# Side-chain swaps in a minibinder against a DUF4262 domain-containing protein

Target, a DUF4262 domain-containing protein: MTDEQIKEYFEKLNNNIKEYGYHVTNILESDSPGFCYSTGIYQTYKIPEIFISSLPKGLCSEIIENYVEAFKDGKEISLNEKLNFLTDRFPVYLIDVPITNLKEYVLSSIKIYGDKEFKYLQVIYPDIEGIFPNEAGYDYDQDIMGALKK

Starting minibinder: QSETEEQYVFHFYKNRVKRWQKKHGDLSEEEVKEKVKRELDFYQPGAGEILDNINEEDVGDPAGKKLAYQYEQEKRNR

In silico complex, binder last:
């Protein structure tokens, strides 16, 4: 990419943060699973950013939007337990993710936040049979960047 | 707008099939394709129908906001 293309990308990203409170980045599937992450939620609403592995971008955007609407006003965020309101398709967990595990993933957030503190949660979702990654028989390709509880 | 969705769905499907074929050499190509199609349709209802009706010769690269995710893709895949 040229320097001008990089400038236009970050101008759009910053405009989305200003206008909508955050920007959602989608990384396409390649030799690795695709992923999705937010930038700006922490700055705007003082709640953690969201990382999601392997889901299509439409569902990722839905989950992130519902997360912001549910928690932007300071409601306590329940970690490590099933939540039924981030999408109506299945329950999901929210887990802590150390930033060190996301250093090669959330590049736009690292650039935007620089030396400022920020935090991430990962959305953990079930496979087609309703089995979660910490359960026997799980069969999907979700990269888990934090610690799952049994 | 619908053309963009078809391009994203097919891109996701194609790359997932390719990656699963490498990862699960014990599955036939048809088993991998069916698995990926069912999974994609589960997480994105309607994707299976899109894939059934798609003309692979007419599908190009995703037509979304190329500049936005092109930056991230180029940095990641460098």
């Amino acid at each position: 990419m040229t320097d001008e293309q990089i400038k236009e990308y970050f101008e759009k990203l910053n405009n989305n943060i200003k206008e909508y409170g955050y920007h959602v980045t989608n990384i396409l599937e390649s030799d690795s699973p695709g992923f999705c992450y937010s930038t700006g939620i922490y700055q705007t609403y003082k709640i953690p950013e969201i990382f999601i592995s392997s889901l299509p971008k439409g569902l990722c955007s839905e989950i992130i939007e519902n997360y912001v609407e549910a928690f932007k006003d300071g409601k306590e965020i329940s970690l490590n337990e099933k939540l039924n309101f981030l999408t109506d398709r299945f329950p999901v967990y929210l887990i802590d993710v150390p930033i060190t595990n996301l250093k090669e993933y959330v590049l736009s957030s690292i650039k935007i936040y620089g030396d400022k503190e920020f935090k991430y949660l990962q959305v953990i979702y079930p496979d087609i049979e309703g089995i979660f990654p910490n359960e026997a028989g799980y069969d999907y390709d979700q990269d888990i960047m934090g610690a799952l509880k049994k | 707008q619908s053309e963009t969705e078809e391009q994203y769905v097919f891109h996701f499907y194609k790359n997932r099939v390719k990656r699963w074929q490498k990862k699960h050499g014990d599955l036939s190509e048809e088993e991998v394709k069916e698995k990926v199609k069912r999974e994609l349709d589960f997480y994105q209802p309607g994707a299976g129908e899109i894939l059934d009706n798609i003309n692979e010769e007419d599908v190009g690269d995703p037509a979304g906001k190329k500049l936005a995710y092109q930056y991230e893709q180029e940095k990641r895949n460098r």

All structures and binding outcomes here are computed predictions, with no experimental measurements behind them.

## W20Y+Q73V

Problem: In the first parent, the starting binder, Trp20 (helix 1) rests on target Asp141, while Gln73 (helix 4) has no lasting contact. How does W20Y+Q73V compare?

Solution: Predicted affinity is higher, and this mutant becomes the parent. Tyr20 keeps the old contact, and Val73 meets target Met1, Ile6 and Tyr9 as the binder shifts. That hydrophobic packing may help, though neither swap is tested alone.

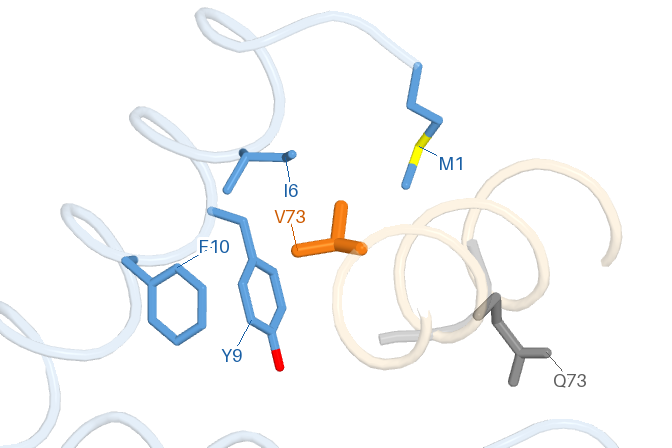
Q73V near target Met1, Ile6 and Tyr9, with the old side chain overlaid in gray, the new in orange and the target's in blue. Here and below, any dashes link polar atoms that lie close in one sampled model; the description keeps to bonds found in a majority of the models.

## P45K+G64Y+R78K

Problem: In the binder's loops, Pro45 touches target Arg89, Gly64 has no steady partner, and Arg78 contacts target Glu104 and Leu107. What does P45K+G64Y+R78K do?

Solution: The prediction hardly moves, so the parent stays. Lys78 preserves the positive charge and salt bridge to target Glu104; Lys45 and Tyr64 only graze the target.

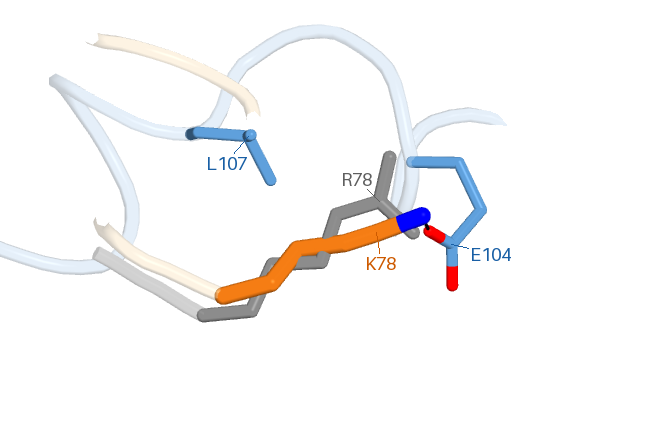
R78K beside target Glu104 and Leu107.

## K23R+F42K

Problem: Binder Lys23 (helix 1) pairs with target Asp141, and Phe42 (helix 2) lies against target Phe90 and Ile128. Where does K23R+F42K rank?

Solution: It comes out behind in the prediction. Arg23 keeps the salt bridge, but the pose shifts and Lys42 loses target Phe90. A charged side chain probably suits this hydrophobic patch poorly.

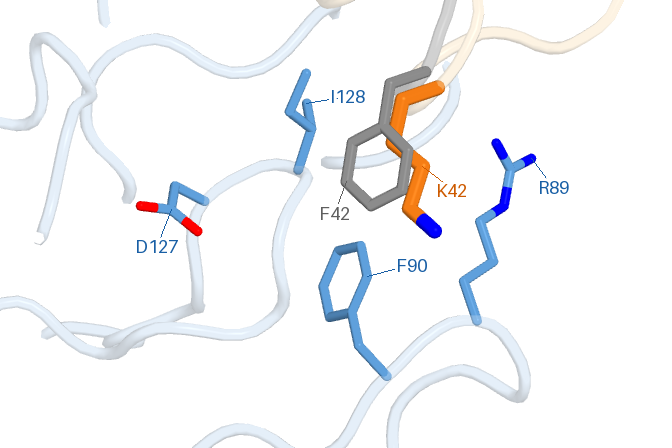
F42K with target Phe90 and Ile128.

## Y8W+E39L

Problem: Binder Tyr8 (helix 1) touches target Pro56 and Lys57; Glu39 (helix 2) sits on target Tyr140, near the like-charged Asp139. What follows from Y8W+E39L?

Solution: Predicted affinity is about the same, and the parent remains. Trp8 covers target Leu28, Leu55 and Pro56, and Leu39 removes the like-charge pairing. Binder Arg16 loses hydrogen bonds, perhaps offsetting any benefit.

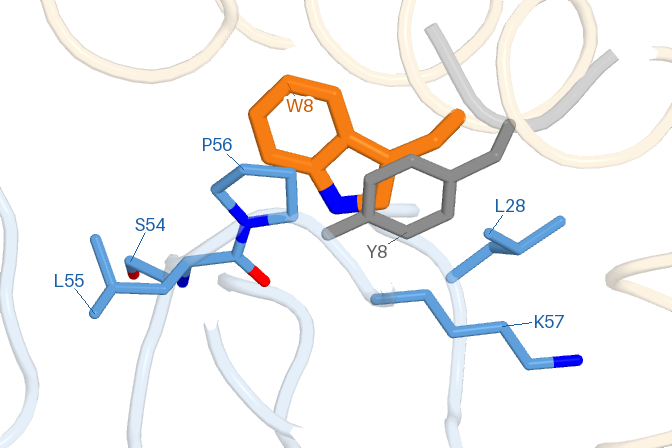
Y8W among target Leu28, Leu55, Pro56 and Lys57.

## R16Y+F42L

Problem: Binder Arg16 (helix 1) forms a salt bridge with target Glu29 and hydrogen bonds with Ser54 and Tyr140. Binder Phe42 touches target Phe90 and Ile128. How does R16Y+F42L fare?

Solution: Predicted affinity is far lower. Tyr16 rests on target Tyr140 and Asp141 without those polar bonds, while Leu42 keeps its neighbors but lacks a ring. Either loss could be responsible.

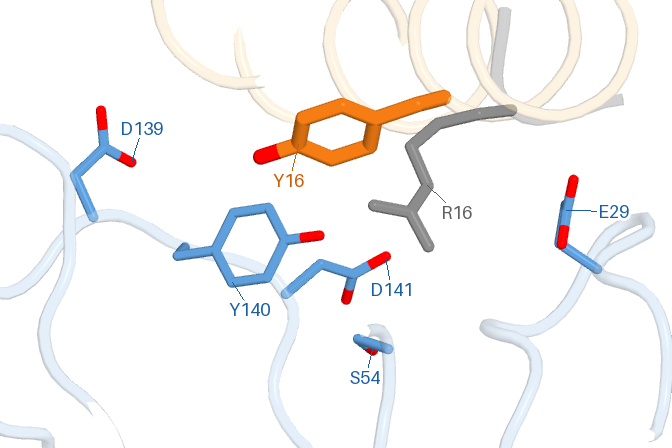
R16Y near target Glu29, Tyr140 and Asp141.

## Y43W+L67I

Problem: Binder Tyr43 (helix 2) nestles among target Leu55, Pro56, Leu59, Phe90, Tyr125 and Tyr140, hydrogen-bonding to the Pro126 backbone. Binder Leu67 (helix 4) touches target Leu28. What about Y43W+L67I?

Solution: The mutant falls behind in the prediction. Ile67 keeps its contact, while Trp43 stays in the pocket but bonds to target Tyr140 instead of Pro126. The bulkier ring may fit less comfortably.

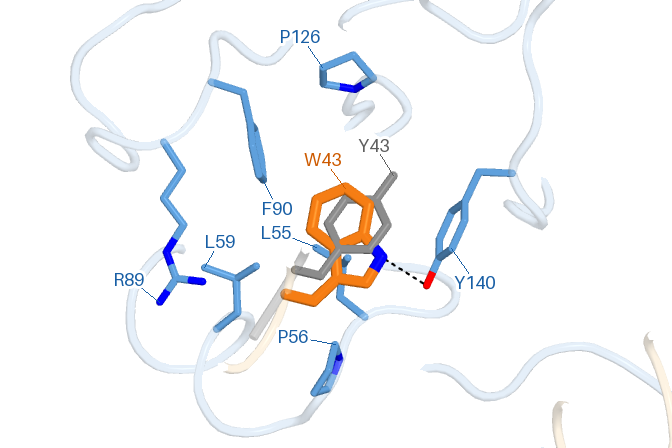
Y43W among target Leu55, Phe90, Pro126 and Tyr140.

## F12R+P62V

Problem: Binder Phe12 (helix 1) leans on target Leu55 and Pro56; binder Pro62, in a loop, has no stable contact. How does F12R+P62V compare?

Solution: It comes out ahead in the prediction and becomes the parent. Arg12 pairs with target Glu29 and hydrogen-bonds to the Ser54 backbone, while binder Tyr8 and His11 regain target Leu28. Val62 remains unengaged, so better seating of helix 1 is a plausible cause.

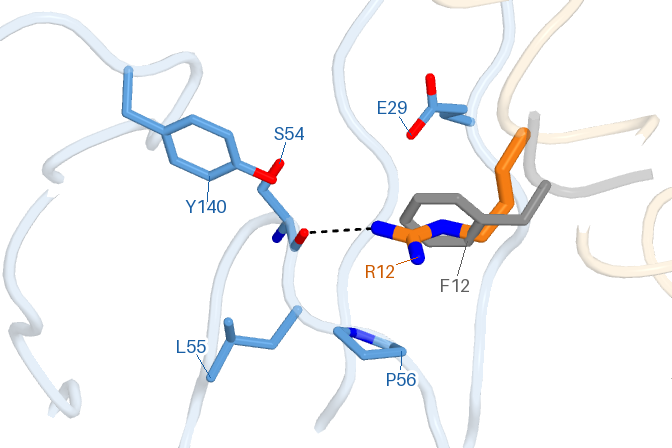
F12R beside target Glu29, Ser54 and Pro56.

## R19L+E39H

Problem: Binder Arg19 (helix 1) bridges target Glu29 and Asp141 and lines the loop from Ser30 to Pro33. Binder Glu39 touches target Tyr140. What does R19L+E39H change?

Solution: Predicted affinity holds level, and the parent stays. Leu19 retains only target Ser32 and Pro33, and His39 keeps target Tyr140. A new salt bridge from binder Arg16 to target Asp141 may compensate.

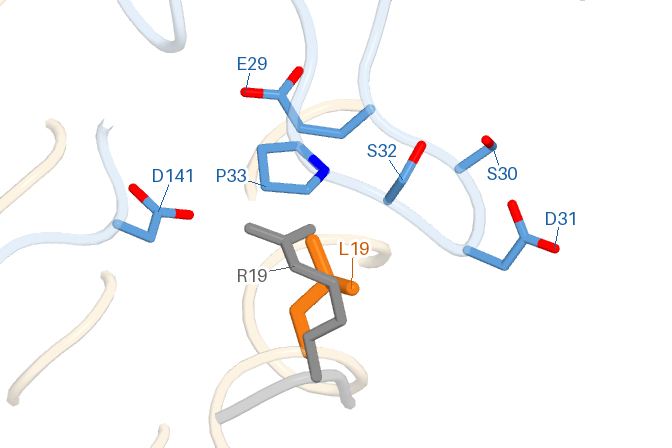
R19L with target Glu29, Ser32, Pro33 and Asp141.

## K66D+E72H+K75M

Problem: Binder Lys66 (loop) and Lys75 (helix 4) lack steady contacts, and Glu72 (helix 4) just brushes target Met1. Where does K66D+E72H+K75M land?

Solution: Higher predicted affinity makes it the next parent. In a shifted pose, His72 packs against target Ile27, Phe35, Tyr105 and Leu107, Asp66 reaches target Leu28, and Met75 skims target Ile6 and Leu107. A ring at 72 probably suits this nonpolar surface better than a carboxylate, though its share is not isolated.

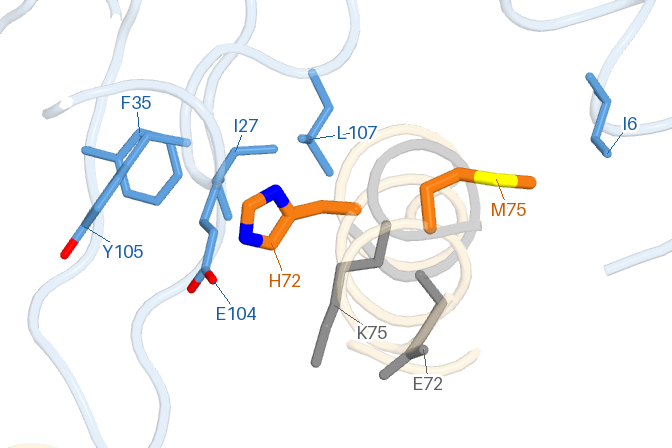
E72H+K75M near target Ile27, Phe35, Tyr105 and Leu107.

## Y69F+Y71P

Problem: On binder helix 4, Tyr69 touches target Leu28, and Tyr71 touches target Met1, Tyr9, Phe10 and Leu107. How does Y69F+Y71P fare?

Solution: Predicted affinity is lower. Pro71 holds no steady contact, and Phe69 moves to target Tyr9 as the pose changes. Proline removes the aromatic surface and likely disturbs the helix.

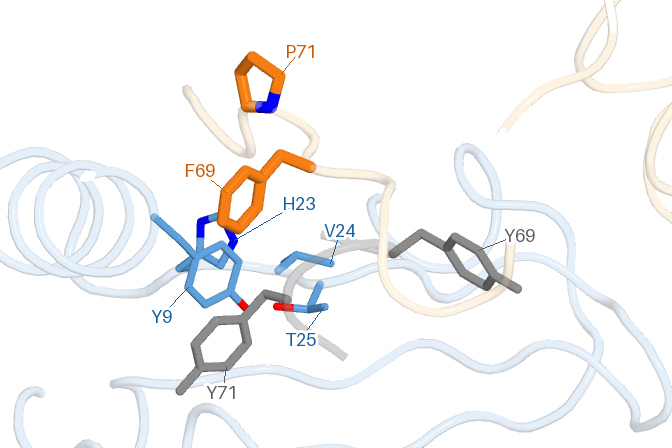
Y69F+Y71P with target Tyr9, His23, Val24 and Thr25.

## R12E+P45I

Problem: Binder Arg12 now only grazes target Glu29 and Pro56, while Pro45 rests on target Arg89. What does R12E+P45I do?

Solution: The prediction is essentially a tie, leaving the parent in place. Glu12 sits near the like-charged target Glu29, and Ile45 brushes target Arg89. Positive charge at 12 appears dispensable in this parent.

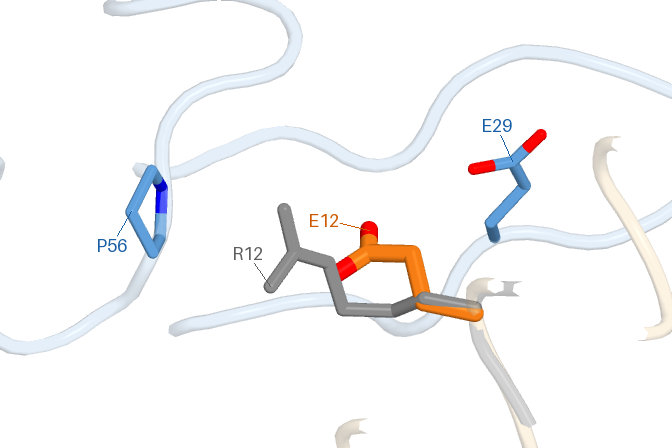
R12E beside target Glu29 and Pro56.

## R16K+K23R

Problem: Binder Arg16 bonds with target Glu29, Ser54 and Tyr140, and Lys23 with target Asp141. How does R16K+K23R compare?

Solution: Predicted affinity is similar, so the parent stays. Lys16 bonds with target Ser54 and Asp141, and Arg23 with the target backbone at Asp139 and Tyr140. These flexible cations seem able to trade partners along the acidic surface.

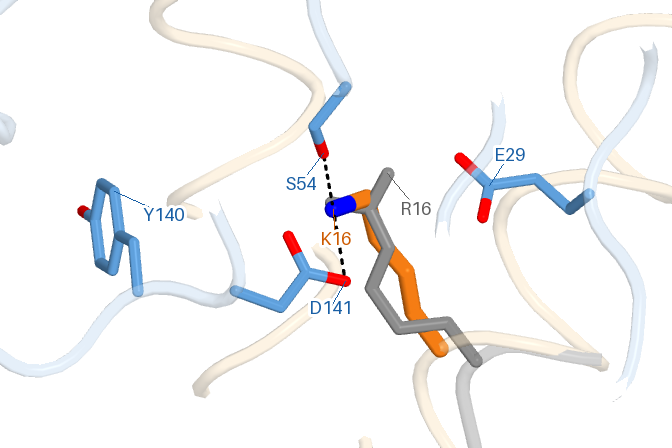
R16K among target Glu29, Ser54, Tyr140 and Asp141.

## R12I+Y20L+Y69E

Problem: Binder Arg12 skims target Glu29 and Pro56, Tyr20 touches target Asp141, and Tyr69 touches target Leu28. What follows from R12I+Y20L+Y69E?

Solution: This mutant comes out behind in the prediction. Ile12 meets target Glu29 and Glu69 bonds to the target Leu28 backbone, but binder Leu20 and Lys23 disengage from target Asp141. That loosening may contribute, although the contacts single out no cause.

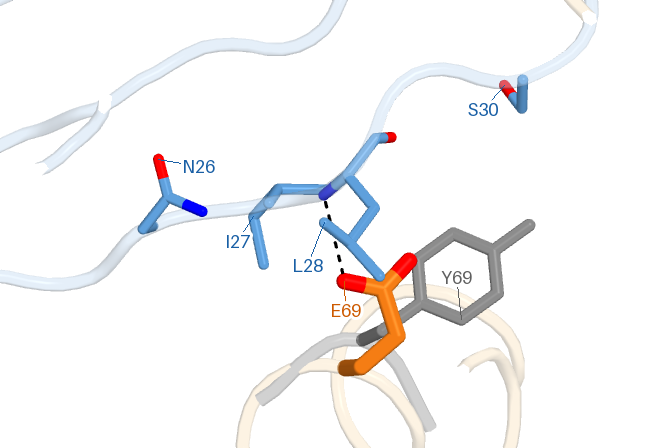
Y69E near target Asn26, Ile27 and Leu28.

## F42L+D66E+Q70E

Problem: Binder Phe42 touches target Phe90 and Ile128, with a backbone hydrogen bond to Arg89. Binder Asp66 meets target Leu28, and Gln70 (helix 4) grazes target Met1 and Gln5. Where does F42L+D66E+Q70E rank?

Solution: It finishes far behind in the prediction. Leu42 retains only target Ile128, whereas Glu66 and Glu70 touch target Leu28 and Met1, respectively. Both mutants containing F42L drop steeply, suggesting that the ring matters.

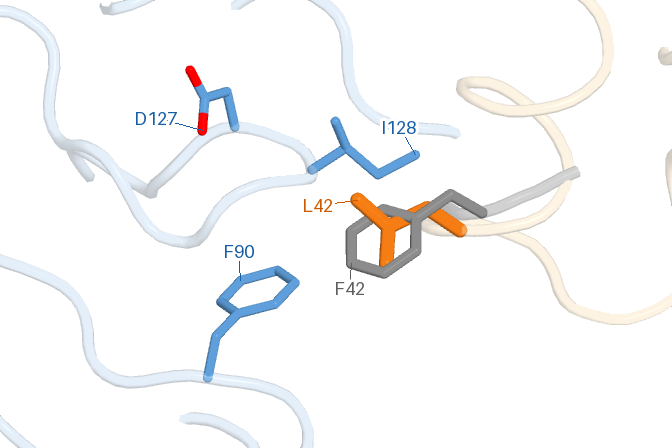
F42L beside target Phe90, Asp127 and Ile128.

## N15H+Y43M

Problem: Binder Asn15 (helix 1) touches target Glu29 and Ser30, and Tyr43 fills the target's hydrophobic pocket. What does N15H+Y43M change?

Solution: Predicted affinity barely changes, and the parent remains. His15 keeps both neighbors. Met43 holds target Leu55, Pro56 and Tyr140 but loses Phe90, Tyr125 and Pro126, so a flexible hydrophobe apparently suffices.

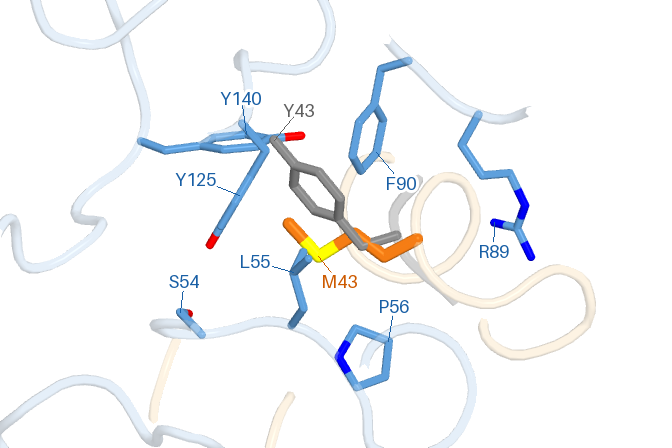
Y43M among target Leu55, Pro56, Phe90 and Tyr140.

## R16Q+Y43F

Problem: Binder Arg16 pairs with target Glu29, and Tyr43 hydrogen-bonds to the target Pro126 backbone. How does R16Q+Y43F fare?

Solution: It draws level in the prediction and is not kept. Gln16 only brushes target Tyr140 and Asp141, while Phe43 preserves the pocket packing without the hydrogen bond. Neither the charge nor the hydroxyl seems essential.

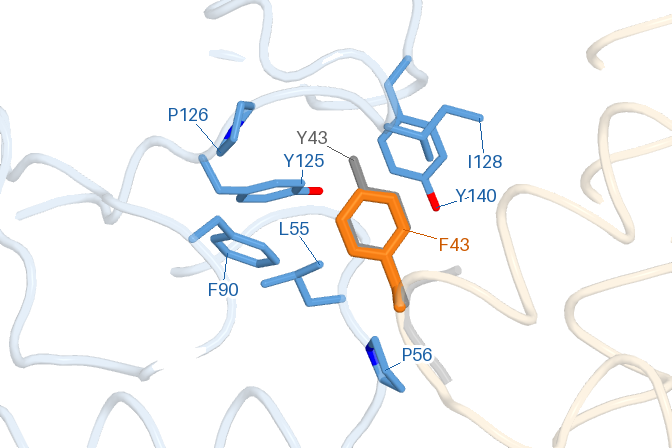
Y43F with target Phe90, Tyr125, Pro126 and Tyr140.

## R16E+L67P+E74F

Problem: Binder Arg16 pairs with target Glu29. On helix 4, Leu67 touches target Met1, Gln5, Glu8 and Tyr9, and Glu74 bonds to target Met1. What about R16E+L67P+E74F?

Solution: Predicted affinity is roughly unchanged, so the parent stands. Glu16 lies near the like-charged target Glu29, and Pro67 makes little contact. Binder Arg12 takes over the salt bridge and Phe74 packs against target Met1 and Ile6, possibly compensating.

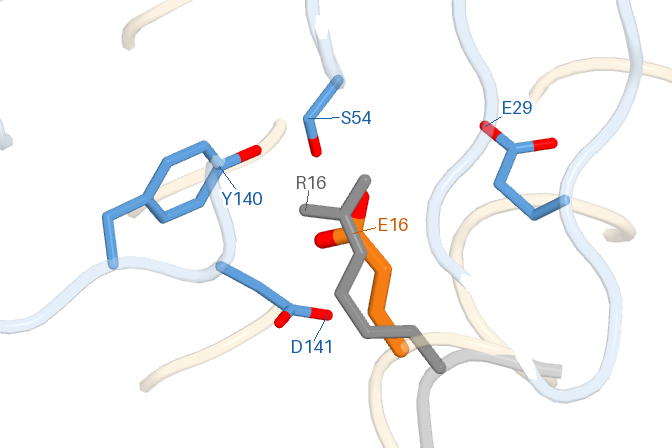
R16E near target Glu29, Ser54, Tyr140 and Asp141.

## What the target wants

The best design combines W20Y+Q73V, F12R+P62V and K66D+E72H+K75M, and its predicted affinity is far higher than the starting binder's.

Final sequence: QSETEEQYVFHRYKNRVKRYQKKHGDLSEEEVKEKVKRELDFYQPGAGEILDNINEEDVGDVAGKDLAYQYHVEMRNR

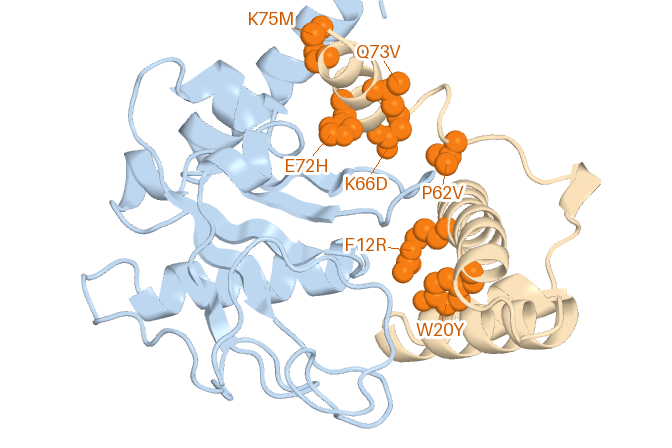
The final complex, with the target pale blue, the binder pale orange and side chains that differ from the start as orange spheres.

The predictions favor a hydrophobic anchor on binder helix 2: phenylalanine at 42 against target Phe90 and Ile128, and tyrosine, phenylalanine or methionine in the pocket at 43. On helix 4 they favor rings, with Tyr71 against target Tyr9 and Phe10, and His72 against target Ile27, Phe35, Tyr105 and Leu107.

Binder helix 1 faces target Glu29 and Asp141 with Tyr20 and basic residues at 12, 16, 19 and 23. Each of the arginines can give up its charge in some mutant without predicted cost, apparently because neighbors share the work.

The predictions disfavor leucine or lysine at 42, tryptophan at 43 and proline at 71, and less clearly tyrosine at 16 and R12I+Y20L+Y69E. Every mutant combines swaps, so these preferences for single positions remain inferences.